Q: A lone phenylalanine stands among the leucines, isoleucines and acidic residues of this largely helical site. The target is a Paramecium protein containing the coiled-coil domain of exocyst component Sec3.

Its sequence: MNSETLQSLEQQFNIANKNPEEIVNELEKALNDQQKETINQLVALDKEVDDIINQINKLDMKYVEFEGLIEAHTEHIKAISRGTQNMESYLKVLEIRIKNEKQLSEYIK

The starting 92-residue minibinder: DKKEELLEKQNELIEVIKEAKDLLEEIIKNPKDEEEVRKLRKAARLLARGLRLSFVASYVIVDDDVDDEIIEEVIEEIEEIEEEIEEAVKEL

Backbone model:
Amino acid sequence: MNSETLQSLEQQFNIANKNPEEIVNELEKALNDQQKETINQLVALDKEVDDIINQINKLDMKYVEFEGLIEAHTEHIKAISRGTQNMESYLKVLEIRIKNEKQLSEYIK
Amino acid sequence: DKKEELLEKQNELIEVIKEAKDLLEEIIKNPKDEEEVRKLRKAARLLARGLRLSFVASYVIVDDDVDDEIIEEVIEEIEEIEEEIEEAVKEL
């Protein structure tokens, strides 16, 4: 559906800013019993869909919070990796020093 | 009678919305991932637009001065939103 078309229709009938209860109040005198039941169903469904949308919005907030937890764990893992790299570099320097000391010892003897 | 046709289409749309709503209520309890939440939002927004269109239909039905062309336009929009809702529901 083209959202511009629905918006145009709502403006034509002056309902764009009206909630379901206002719509029912305006139409109540003109509706027969079957049509009143139909519009009551629409009001109930509107409330149920609004509740679903609110629940979806709360789910989006949960995913934002989860993304923050993932980010924190990722930073922690990166810090561990940097520490491991630093230790590997230190051990390499020690290996070089041990090698140089062994060569010098052999040369003096 | 165009208004009778519109009333039948309005009732049809209401049933499509009810069925889709029941499915959304079930899936929203335990969505699989963020993509499923996006699909739920798309479907829920289509249901909301369908409901607004149904309210428009109620105004059209009671208005004695409405052209048959306006009635046909609303019927066409109802048929279109039903297809969109059904497609969004299939993706879930």

How is binding judged?

A: Every structure and outcome here is a computed prediction, with nothing measured experimentally. Each binder variant is compared with the baseline, the best design so far.

Q: Binder Pro31 touches target Leu59, while Arg41 meets target Ile56, Asn57 and Asp60. Does P31L/R41D improve recognition?

A: No, predicted recognition worsens, so neither substitution stays. Leu31 shifts to target Ile108, and Asp41 faces Asp60 with a like charge where there was a salt bridge. Repulsion plausibly contributes.

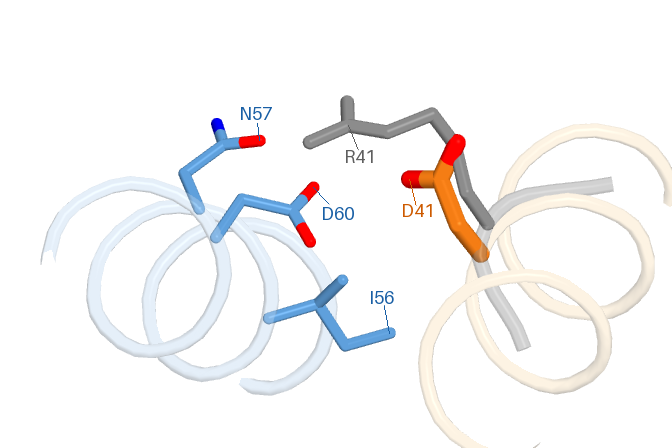
R41D beside target Ile56, Asn57 and Asp60, with the old side chain gray, the new orange and target residues blue. These views use one predicted model apiece and draw its polar contacts as dashes; the discussion ignores those that don't recur across predictions.

Q: Binder Leu47 touches target Val49, and Phe55 nestles among target Pro20, Ile23, Ile39, Leu42 and Val43. Will the target be bound less tightly after L47M/F55E?

A: Yes, far less tightly in the prediction, and both are dropped. Met47 still reaches Val49, but Glu55 keeps only Ile23 and approaches target Asp46. A charge in this hydrophobic pocket is probably costly.

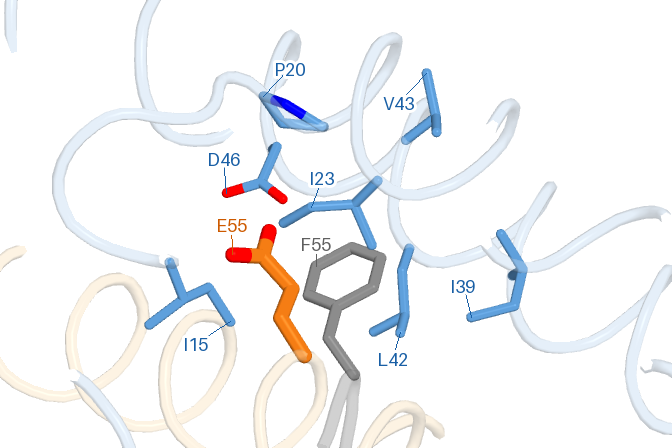
F55E amid target Pro20, Ile23, Ile39, Leu42, Val43 and Asp46.

Q: Binder Glu34 lies against target Tyr63 near Glu67, and Ile61 grazes target Gln35. Is E34R/I61L tolerated without loss of affinity?

A: Yes, and predicted affinity even improves, making this the baseline. Arg34 keeps Tyr63 and forms salt bridges with target Asp60 and Glu67, while Leu61 remains peripheral. Turning repulsion into attraction is a likely explanation, though neither substitution is isolated.

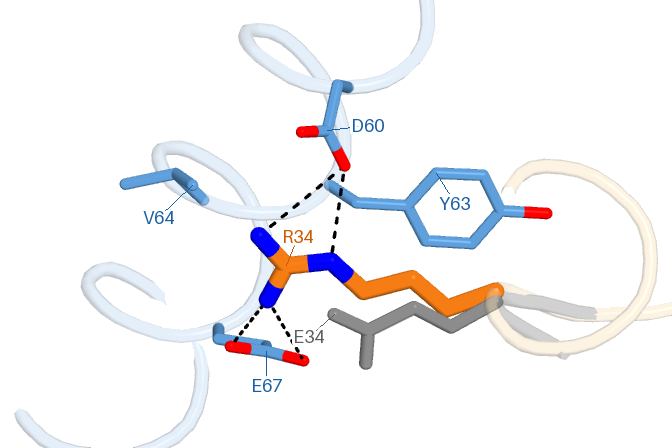
E34R with target Asp60, Tyr63, Val64 and Glu67.

Q: Binder Lys21 touches target Leu45 and pairs with Glu48, while Leu47 meets target Val49. Is K21R/L47M a weaker or stronger partner?

A: Neither, by prediction, so the baseline stands. Both replacements preserve those contacts. The tolerance for Met47 suggests that F55E caused the earlier large loss.

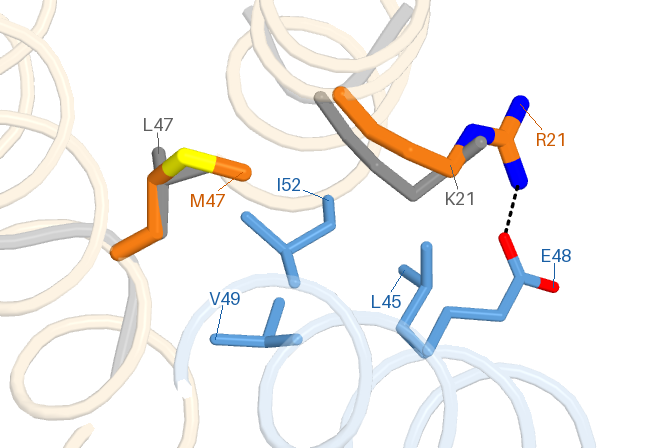
K21R/L47M with target Leu45, Glu48, Val49 and Ile52.

Q: Binder Asp33 brushes target Tyr63, and Val56 rests on target Glu10 and Phe13, that lone phenylalanine. Does D33S/V56I improve recognition?

A: No, modelled recognition is unaffected, and neither is kept. Ser33 stays marginal. Ile56 adds target Leu9 and Ile15, but binder Val66 leaves Phe13, perhaps offsetting the gain.

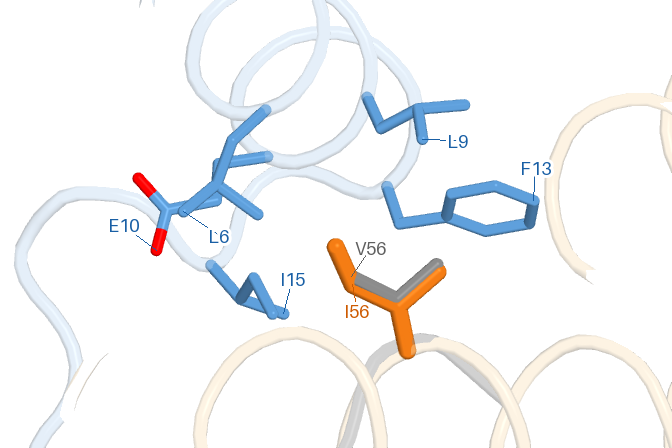
V56I with target Leu9, Glu10, Phe13 and Ile15.

Q: Binder Lys21 pairs with target Glu48, and loop residue Lys32 skims target Tyr63. Will binding be looser after K21R/K32E?

A: No, it is predicted to be about equally tight, and the baseline holds. Arg21 preserves the salt bridge, and Glu32 probably sits too far out to matter.

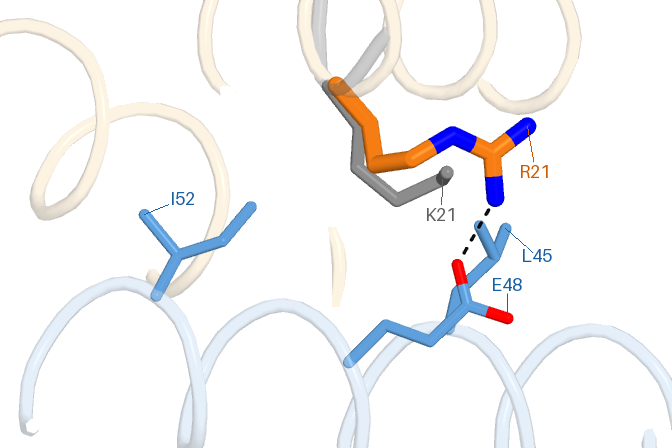
K21R with target Leu45, Glu48 and Ile52.

Q: Binder Lys21 and Glu25 both approach target Glu48, with Glu25 also touching target Ile52. Is K21Q/E25N tolerated?

A: Yes, with computed affinity and the baseline unchanged. Gln21 hydrogen-bonds to Glu48, and both new residues touch Ile52. Losing a salt bridge and relieving a repulsion may cancel out.

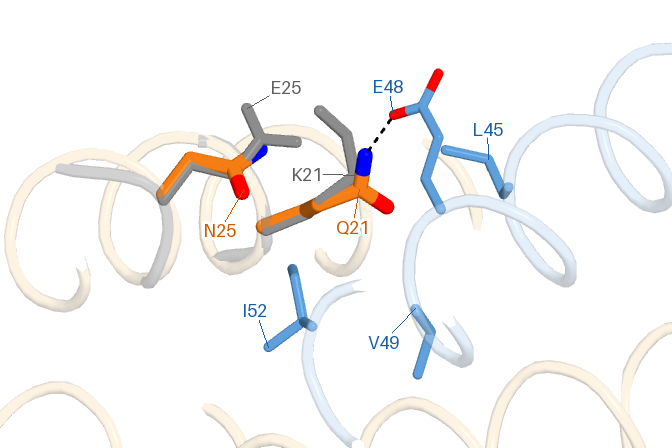
K21Q/E25N with target Leu45, Glu48, Val49 and Ile52.

Q: Binder Pro31 rests on target Leu59, and Leu61 hardly reaches target Gln35. Is P31N/L61Y a weaker or stronger partner?

A: Apparently neither in the model, so it is set aside. Asn31 keeps Leu59 and hydrogen-bonds to target Tyr63, while Tyr61 settles against Gln35. Such polar partners may gain little by giving up water.

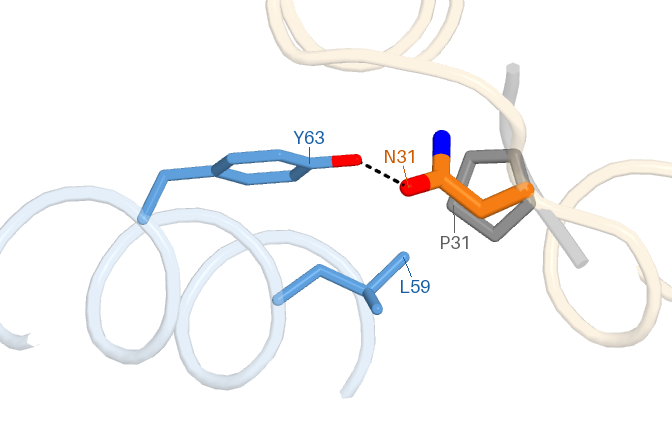
P31N with target Leu59 and Tyr63.

Q: Binder Gln10 grazes target Thr38 and Leu42, while Glu25 touches target Ile52. Does Q10R/E25D improve recognition?

A: No, predicted recognition worsens, and both are discarded. Arg10 meets Thr38, but the shorter Asp25 scarcely reaches Ile52. Binder Arg52 and Phe55 also lose target Leu6 and Ile39, respectively, so looser packing may be responsible.

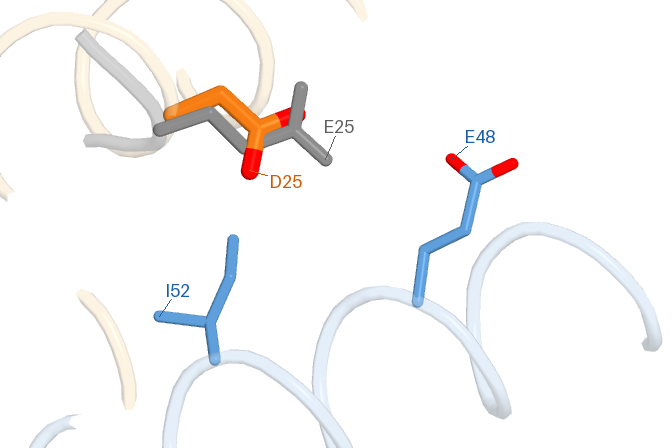
E25D with target Glu48 and Ile52.

Q: Binder Gln10 is marginal, whereas Arg52 touches target Leu6, pairs with Glu10 and hydrogen-bonds to the target backbone at Ile15 and Lys18. Will binding be looser after Q10S/R52K?

A: Yes, looser binding is expected, so the baseline remains. Ser10 has no lasting contact, and Lys52 merely touches Glu10. Lysine probably cannot reproduce the bonding of arginine's branched tip, although losing Gln10 may also matter.

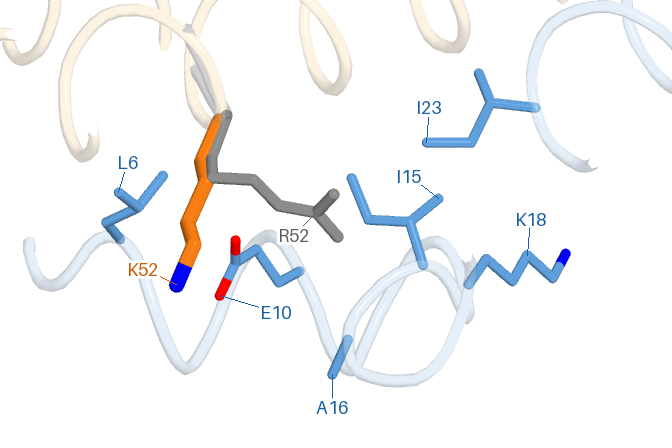
R52K with target Leu6, Glu10, Ile15 and Lys18.

Q: In the binder's second helix, Arg49 lies on target Met1 and Leu6, and Ser54 on target Leu42. Is R49M/S54G tolerated?

A: Yes, and predicted affinity even rises, so both enter the baseline. Met49 keeps those partners and adds target Asn2. Gly54 hardly meets Leu42, while the binder's first helix gains contacts with target Thr38 and Gln41. Methionine may suit its nonpolar neighbors better, and glycine may allow a closer approach.

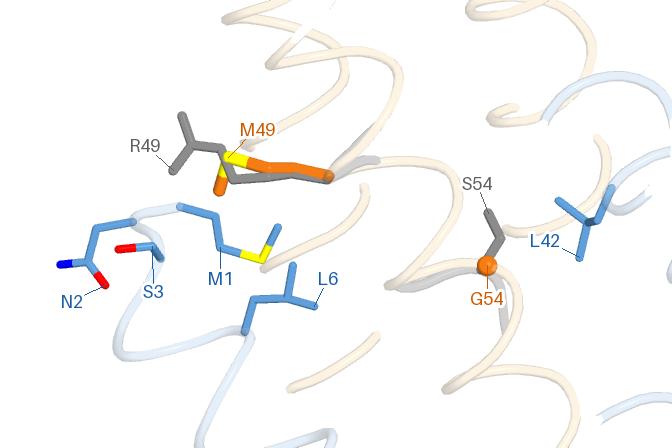
R49M/S54G with target Met1, Asn2, Leu6 and Leu42.

Q: Binder Ile17 touches target Leu45, and Asp65 has no regular target contact. Is I17L/D65N a weaker or stronger partner?

A: Neither, as modelled, and the baseline stays. Leu17 draws back from Leu45, and Asn65 remains unengaged. Added packing on target Ile52 and Ile15 may compensate.

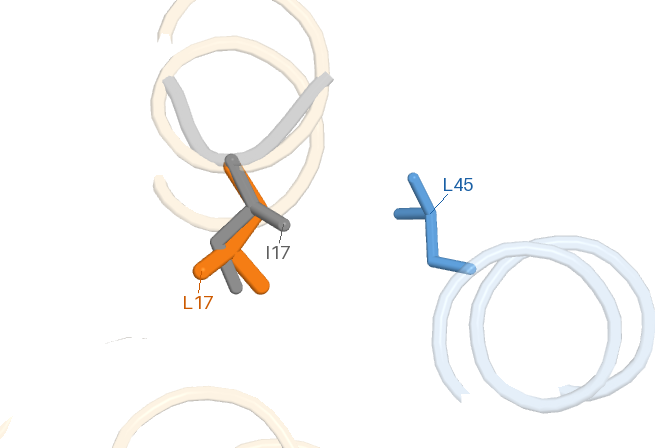
I17L with target Leu45.

Q: Does I17L/I27T improve recognition, given that binder Ile17 meets target Leu45 and binder Ile27 lacks a steady partner?

A: No, predicted recognition is unaffected, and neither carries forward. Leu17 only brushes target Leu42 and Leu45, and Thr27 stays uninvolved. Position 17 seems to tolerate this change of shape.

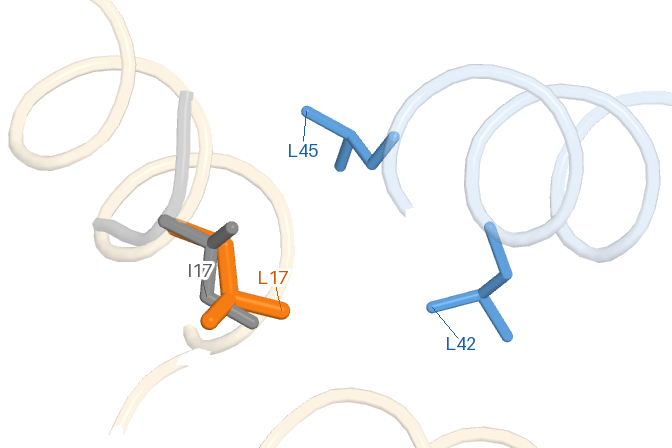
I17L with target Leu42 and Leu45.

Q: Binder Tyr59 contacts target Phe13, Ile15, Ile23 and Leu27 and hydrogen-bonds to Glu26. Binder Ile70 also touches Phe13. Will the target be bound less tightly after Y59A/I70T?

A: No, more tightly by prediction, and this becomes the baseline. Ala59 keeps only Leu27, and Thr70 still meets Phe13. Binder Val56 trades Phe13 for target Leu9 and Ile15, and binder Ser58 gains target Ile39. Less bulk may let the helix settle, but the contacts do not clearly explain the gain.

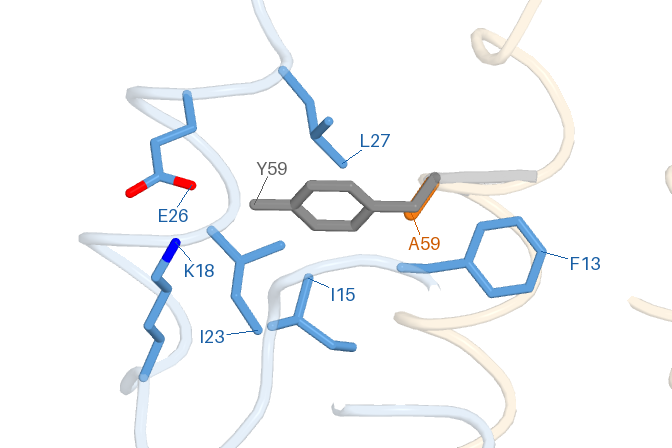
Y59A with target Phe13, Ile15, Ile23, Glu26 and Leu27.

Q: Binder Lys32 skims target Tyr63, and Glu84 hydrogen-bonds to the backbone of target Met1. Is K32N/E84L tolerated?

A: Yes, with expected affinity unchanged, leaving the baseline in place. Both replacements only graze those partners, so that hydrogen bond seems dispensable.

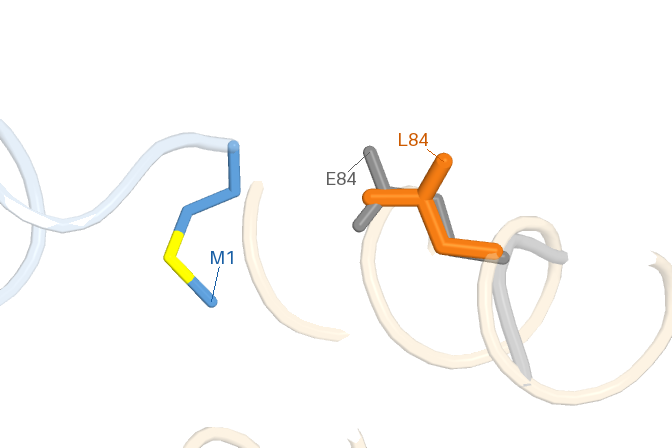
E84L with target Met1.

Q: Binder Asn11 hydrogen-bonds to target Thr38, and Ile14 lies against target Gln41 and Leu42. Is N11I/I14V a weaker or stronger partner?

A: Neither, the prediction suggests, so it is not adopted. Val14 keeps both partners, while Ile11 touches target Gln34, perhaps making up for the lost hydrogen bond.

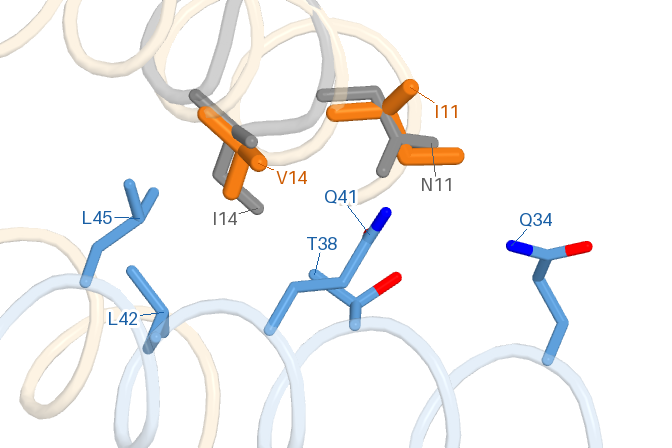
N11I/I14V with target Gln34, Thr38, Gln41 and Leu42.

Q: Binder Val37 touches target Leu59 and Tyr63, and Phe55 occupies its hydrophobic pocket. Does V37A/F55P improve recognition?

A: No, predicted recognition worsens greatly, and both are rejected. Ala37 barely reaches its neighbors, and Pro55 retains only target Ile23 and Leu42. Proline probably underfills the pocket and strains the helix, while trimming Val37 may add to the loss.

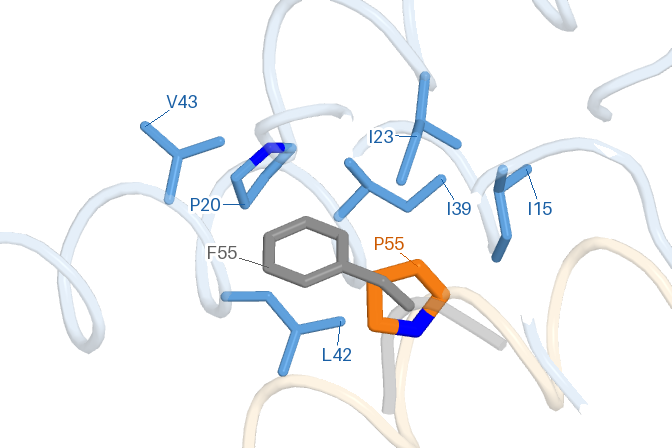
F55P amid target Pro20, Ile23, Ile39, Leu42 and Val43.

Q: Which design comes out best?

A: The one carrying E34R/R49M/S54G/Y59A/I61L/I70T. It is predicted to bind far better than the start, with a confidently modelled interface.

Its sequence: DKKEELLEKQNELIEVIKEAKDLLEEIIKNPKDREEVRKLRKAARLLAMGLRLGFVASAVLVDDDVDDETIEEVIEEIEEIEEEIEEAVKEL

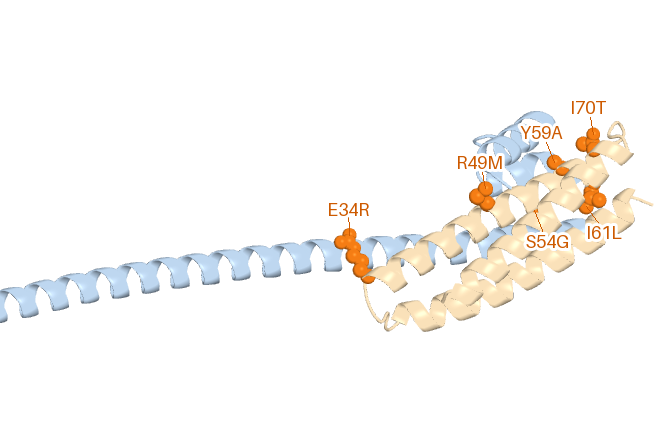
The final complex, with the target pale blue, the binder pale orange and side chains that differ from the start as orange spheres.

Q: What does this target want from a binder?

A: The predictions favor a second helix with a large hydrophobic residue, Phe55, in the pocket around target Ile23 and Leu42. They favor arginines facing acidic patches: binder Arg52 at target Glu10 and the nearby backbone, Arg41 at target Asp60, and Arg34 at target Asp60 and Glu67. Nonpolar binder residues at 14, 24, 28, 37, 40, 47 and 51 line the target's hydrophobic stripe.

They also favor methionine at binder position 49 and smaller residues at 54, 59 and 70, although paired substitutions leave individual credit uncertain. They argue against charge or proline at 55, aspartate at 41 and lysine at 52, and against combining Arg10 with Asp25. Extra contacts alone often bring no predicted gain.